The target is DivK, a bacterial response regulator involved in polar differentiation. Its binding site spans helices and neighbouring loops, where methionines and valines lie among charged, mostly acidic, residues.

Target sequence: MRILIAEDHPDNREMLTRRLERRGYEVRCAENGAEAVDMAKESLPDLILMDISMPVMSGIEATKMLRQTPDTSAVKIVALTAHAMESARRECMEAGCDDFATKPVDFAGLIALIEKHAPVANRNV

Starting nanobody: EVQLVESGGGLVQPGRSLTLSCAASGFTVSTSFMGWYRQAPGKQRELVAAIYQDLQFYIDSVRGRFTISRDNAKNSIYLQMNSLRPEDTALYYCARASRGSGSEGSQLYWGQGTQVTVSS

Predicted starting complex, target first:
Amino acid sequence: MRILIAEDHPDNREMLTRRLERRGYEVRCAENGAEAVDMAKESLPDLILMDISMPVMSGIEATKMLRQTPDTSAVKIVALTAHAMESARRECMEAGCDDFATKPVDFAGLIALIEKHAPVANRNV
Amino acid sequence: EVQLVESGGGLVQPGRSLTLSCAASGFTVSTSFMGWYRQAPGKQRELVAAIYQDLQFYIDSVRGRFTISRDNAKNSIYLQMNSLRPEDTALYYCARASRGSGSEGSQLYWGQGTQVTVSS
């Protein structure tokens, strides 16, 4: 499963990358919303972990941009935000995010959200 | 060397139009994430419009009035601003976002800006 992490803080980005890779996810990183859009257009991930508050282009702006065209419009986007207020959740969902998590990220909870939106491999049937 | 040169700003009355231009050198506009930002006095710089490949973005306050475009032969981007309002008064910057590489993080390159003033 290919994951794109859009996170401007290098320590958070490195920690999430290492932990997800140990779980067998294929991980790429973007440092802002513009880079996230660029990388998703270049090679479509299965899911984006999109930090909302980023320089250059916010995760909200990046999500709106990705939803404009068929080749990126269906990508799964889980928003990451420092604020759990209902207005923040509504803004993410209105922009087109598929789900929402608060920072600091509980890693077990994050895995649950990733797997909730992942394609289920049905190889045993 | 990356350079971005904005032009086309001026003083206009409300309801009039302006076209901003940004001539780029040192990189190819057609393969780059490009945007227009503005900074009003006493406020933070804000994204106004962006263009990348077949994608365009506009903030809600300018949607339907402003159009970003690209001319690949001239290596330039433009901002057509119609139905200008006093709240559009700002210093407008052309910007290019580049990916991080090696030990360098993502970079945002700015021009020097062009002033747009909308008043009676």

Numbering runs sequentially along each chain, not by an antibody scheme. All structures and binding effects here, however plausible, are computed rather than measured.

## Candidate 1

Q: What do S106L and L108G, both in the binder's CDR3, do together?

A: They are predicted to destabilize the complex greatly. Originally, S106 hydrogen-bonds to target E31 and E35, and L108 rests against target V56. No reliable pose emerges, and neither replacement can be blamed alone.

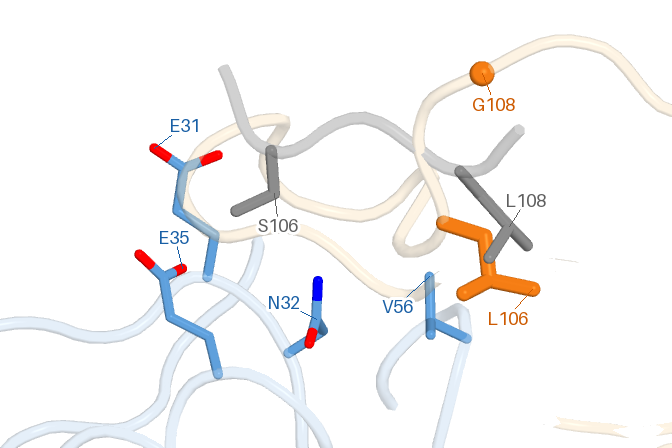
S106L and L108G overlaid on the earlier pose near target E31, E35 and V56, with old side chains gray, new ones orange and target residues blue. The close-ups each come from a single predicted structure, whose polar contacts are dashed; the text goes by what most predictions agree on, which may be fewer bonds.

## Candidate 2

Q: How does reversing a CDR2 charge with D54R fare?

A: It is expected to hurt. D54 forms a salt bridge with target K41 and a hydrogen bond with T69, though it lies near acidic D71. Arginine's placement is uncertain, but it may repel K41.

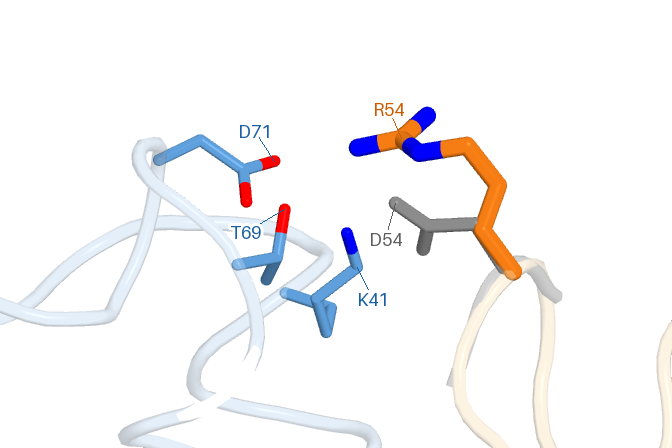
D54R overlaid on the earlier pose near target K41, T69 and D71.

## Candidate 3

Q: What if F33Y adds a hydroxyl in CDR1?

A: The modelled interaction gets weaker. F33 nestles against target A34, V37, M57 and M65. The variant has no dependable pose, but a polar group plausibly suits this nonpolar patch poorly.

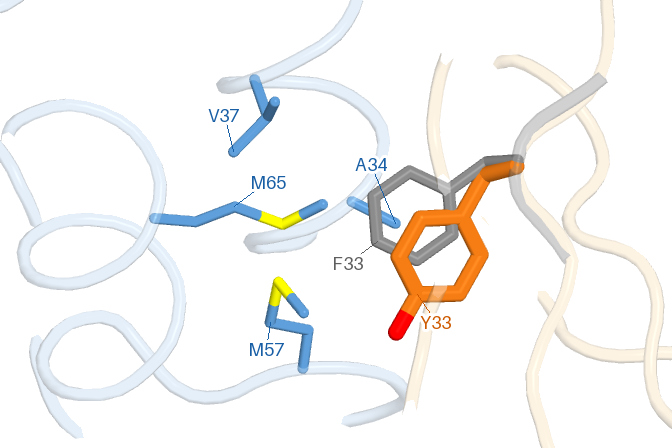
F33Y overlaid on the earlier pose near target A34, V37, M57 and M65.

## Candidate 4

Q: What follows from pairing R99G with S106P in CDR3?

A: This is expected to be a much weaker binder. R99 makes salt bridges with target D38 and E42, which glycine cannot, and proline lacks serine's hydrogen-bond donors. Without a trustworthy structure, either loss could be responsible.

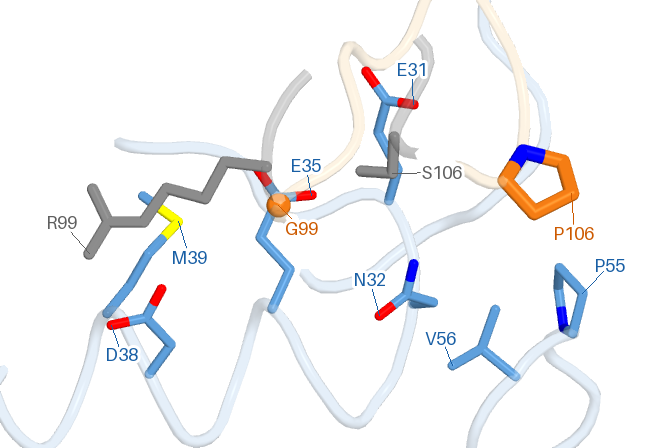
R99G and S106P overlaid on the earlier pose near target E31, E35 and D38.

## Candidate 5

Q: And R99P alone?

A: It is expected to hurt badly. The binder cannot be placed reliably, but losing arginine's salt bridges and its packing against target E35 and M39 is a likely cause. Proline may also distort CDR3.

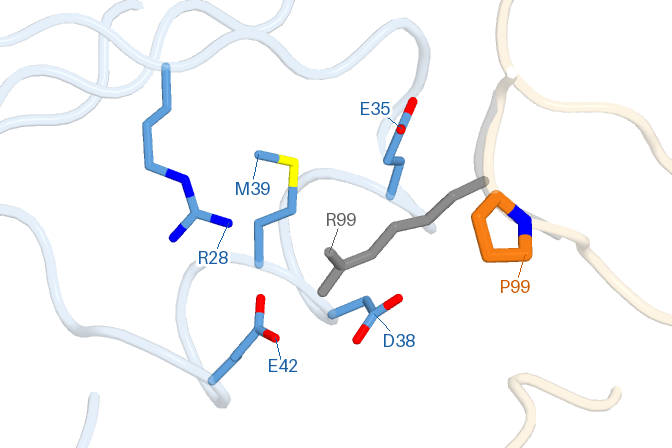
R99P overlaid on the earlier pose near target E35, D38, M39 and E42.

## Candidate 6

Q: How do F57L in CDR2 and G105P in CDR3 combine?

A: The modelled interaction gets far weaker. F57 lies against target E61, K64 and M65, while G105 only grazes target E31. The new geometry is unresolved, so the missing ring, a stiffer loop or both could matter.

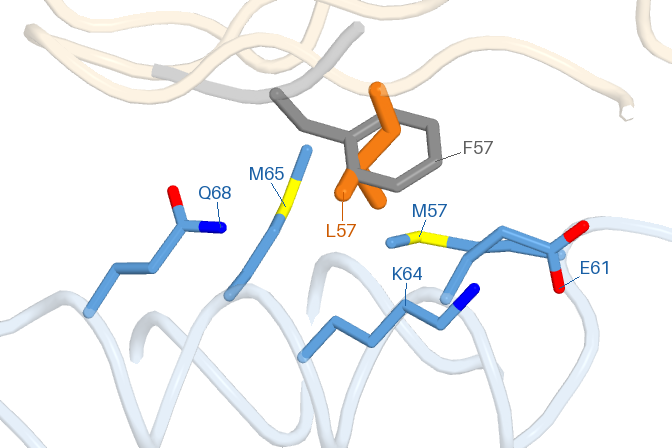
F57L beside target E61, K64 and M65.

## Candidate 7

Q: What about L55T in CDR2 with R99N in CDR3?

A: The pair is predicted to destabilize the complex severely. L55 touches target K41, M65 and T69. No clear pose results, but threonine offers less nonpolar surface, and neutral asparagine cannot reproduce arginine's salt bridges.

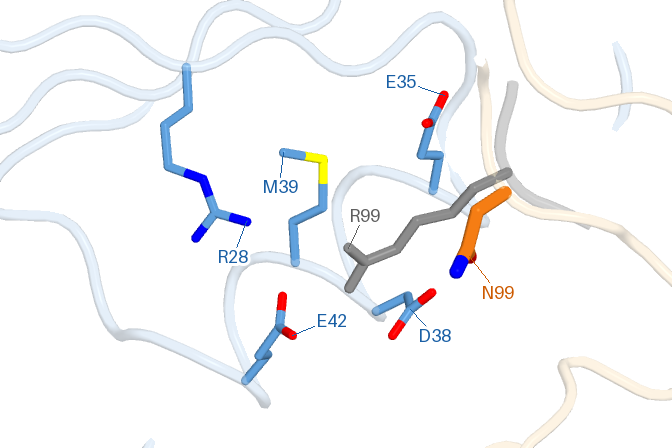
R99N overlaid on the earlier pose near target D38, M39 and E42.

## Candidate 8

Q: What does L55R do by itself?

A: It is expected to give a weaker binder. Its contacts are uncertain, but it probably puts a positive charge where leucine met target K41 and M65. The starting nanobody remains the best design so far.

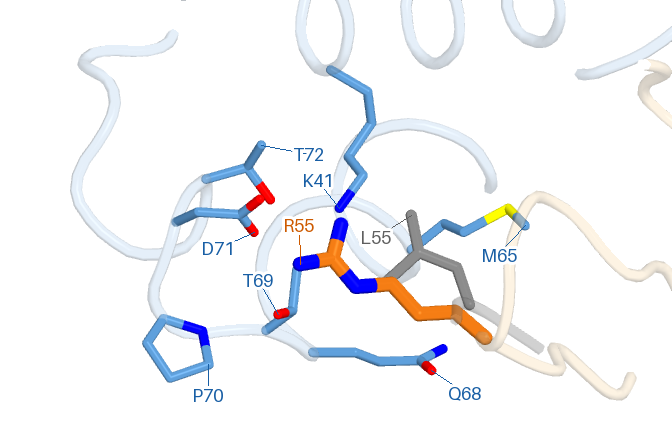
L55R overlaid on the earlier pose near target K41, M65 and T69.

## Candidate 9

Q: What happens with Y52L in CDR2?

A: It is predicted to stabilize the complex. Tyrosine hydrogen-bonds to target D38 and leans on D38 and K41, whereas leucine contacts V37 and D38. The nonpolar contact with V37 may outweigh the lost hydrogen bond. Y52L is carried forward.

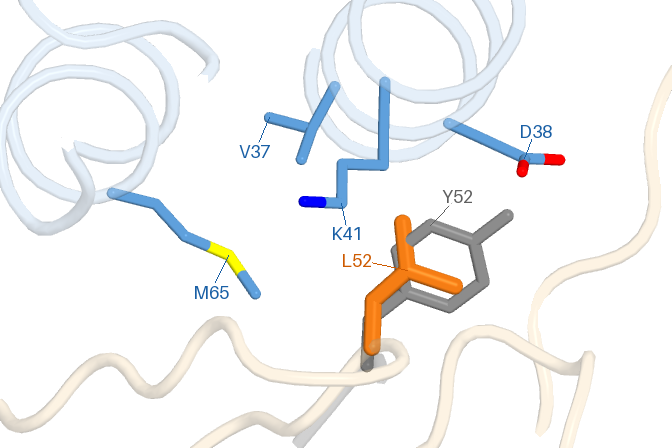
Y52L beside target V37, D38 and K41.

## Candidate 10

Q: How does R99K, which keeps the CDR3 charge, compare?

A: The modelled interaction gets much weaker. Arginine bridges target D38 and E42 while lying against E35, D38 and M39. Lysine yields no convincing pose, suggesting that arginine's reach and broad guanidinium group matter beyond charge.

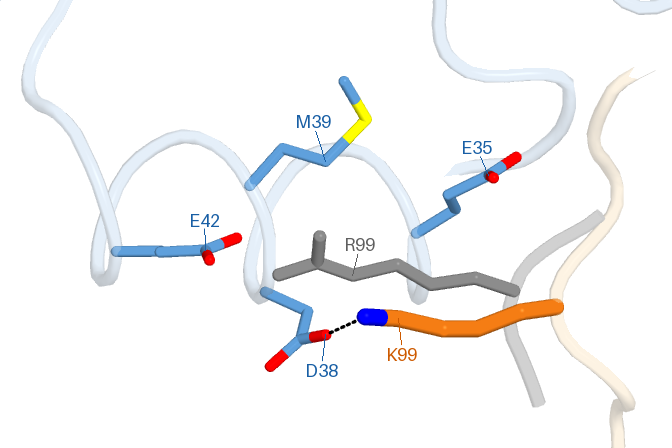
R99K beside target E35, D38, M39 and E42.

## Candidate 11

Q: What if S106A removes a hydroxyl from CDR3?

A: It is expected to help. Serine's hydrogen bonds to target N32 and E35 disappear, while alanine keeps the backbone hydrogen bond to E31 and packs against that residue. Perhaps the lost bonds did not repay the cost of taking the hydroxyl out of water. S106A joins Y52L in the best design so far.

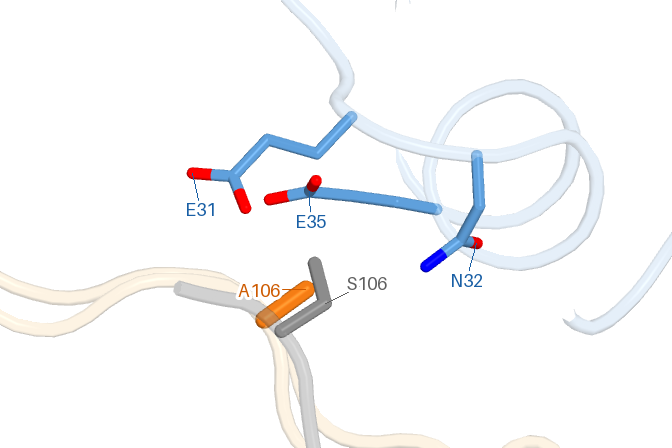
S106A beside target E31, N32 and E35.

## Candidate 12

Q: What comes of L52K and L55Y together in CDR2?

A: The result is expected to be a far weaker binder. L52 meets target V37 and D38, and L55 meets target K41, M65 and T69. With the pose unsettled, added charge and added bulk are both possible causes.

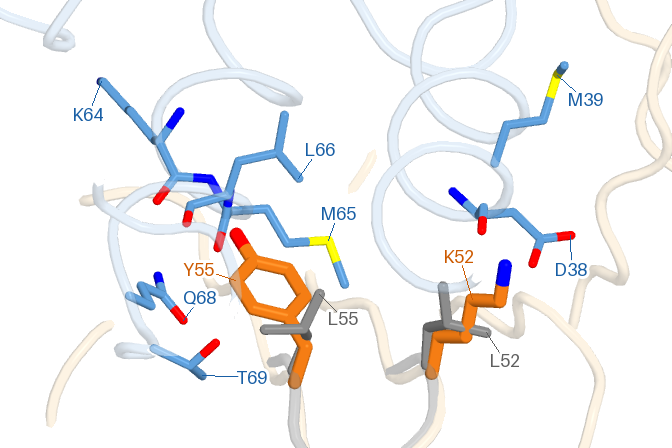
L52K and L55Y overlaid on the earlier pose near target D38, M65 and T69.

## Candidate 13

Q: How does the smaller side chain of F33V fare in CDR1?

A: It is predicted to destabilize the complex. Valine retains target A34 but loses V37, M57 and M65, probably leaving the patch underfilled. Binder L47 gains contact with target E61, but binder F57 loses target M57, and R99 loses a hydrogen bond to the target's D38 backbone.

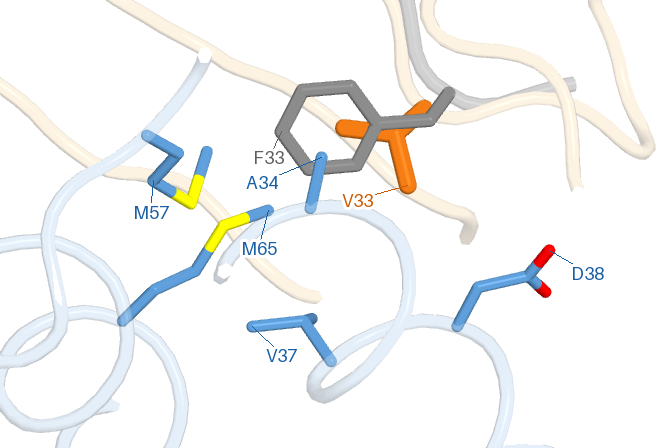
F33V beside target A34, V37, M57 and M65.

## Candidate 14

Q: What is the effect of F57R in CDR2?

A: It is expected to hurt greatly. Here the phenylalanine covers target M57, E61, K64 and M65. Arginine cannot be positioned with confidence, but it seems a poor match for the methionines and K64, despite acidic E61 nearby.

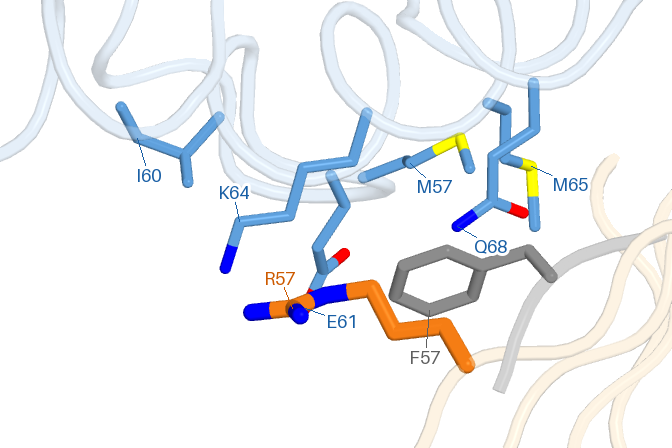
F57R beside target M57, E61, K64 and M65.

## Candidate 15

Q: What do D54E in CDR2 and L108F in CDR3 do together?

A: The modelled interaction gets stronger. Like aspartate, E54 pairs with target K41 and sits near D71. F108 keeps leucine's contact with target V56 and adds N32 and A34.

Binder Y37 and W110 also gain packing against target V56, and L47 against target E61. Meanwhile, F57 loses target M57, and R99 its hydrogen bond to the target's D38 backbone. Broader packing may explain the gain, but neither replacement is tested alone. Both are carried forward.

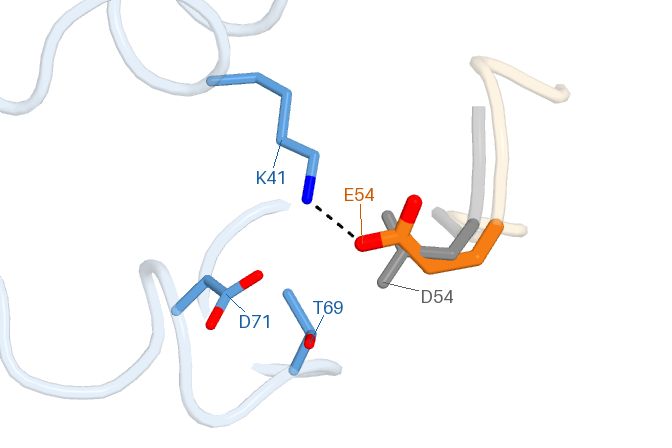
D54E beside target K41, T69 and D71.

## Candidate 16

Q: How about F57N in CDR2 with F108M in CDR3?

A: This is expected to be a weaker binder. N57 hydrogen-bonds to target E61 and still touches M65, but loses K64. M108 reaches only target V56. The salt bridge from R99 to target D38 also goes, as does W110's contact with V56. Losing either ring could contribute.

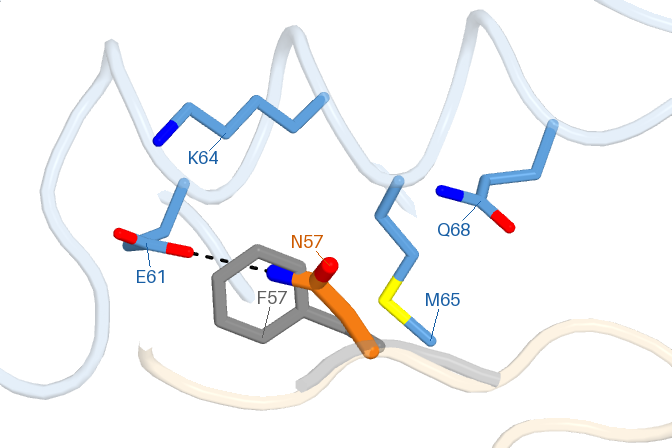
F57N beside target E61, K64 and M65.

## Candidate 17

Q: What happens when CDR3 takes G100N and A106Y?

A: They are predicted to destabilize the complex sharply. G100's backbone hydrogen bond to target E35 vanishes, and asparagine finds no lasting partner. Y106 trades alanine's contacts with target E31 for packing against A34 and E35 and a hydrogen bond to D38.

Binder F33 loses target V37, and R99 no longer packs against target D38, though it escapes the like charge of target R28. The larger side chains may rearrange the loop, and neither is kept.

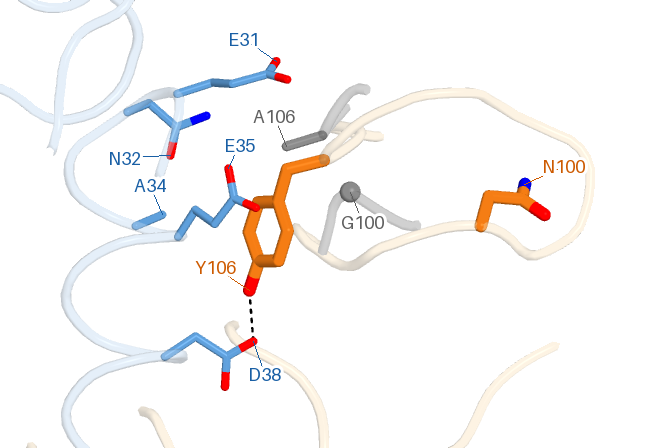
G100N and A106Y beside target E31, A34, E35 and D38.

## What the target asks of a binder

The best design overall is candidate 15, carrying Y52L, D54E, S106A and L108F. It is expected to be a much stronger binder than the start, with moderate confidence in its modelled interface.

Its sequence: EVQLVESGGGLVQPGRSLTLSCAASGFTVSTSFMGWYRQAPGKQRELVAAILQELQFYIDSVRGRFTISRDNAKNSIYLQMNSLRPEDTALYYCARASRGSGSEGAQFYWGQGTQVTVSS

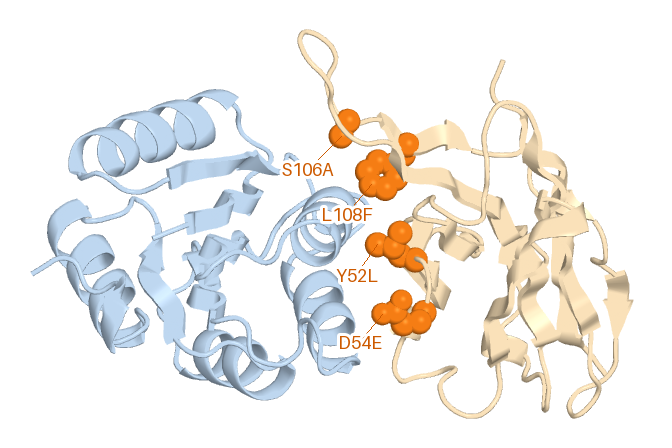
The whole complex, with the target pale blue, the binder pale orange and side chains that differ from the start as orange spheres.

The predictions favor nonpolar cover for the target's valines and methionines. On the binder, that means phenylalanine at 33 and 57, leucine at 52 and 55, and probably phenylalanine at 108, supported by framework Y37, L47 and W110. Around this core, they favor arginine at 99 facing target D38 and E42, and an acidic residue at 54 facing target K41. Small residues at 100 and 106 appear to suit the backbone hydrogen bonds to target E35 and E31.

They disfavor arginine at binder positions 54, 55 and 57, tyrosine or valine at 33, and every tested replacement of R99, even lysine. Bulky residues at 106 and prolines in CDR3 also look unfavorable, although most of that evidence comes from paired replacements.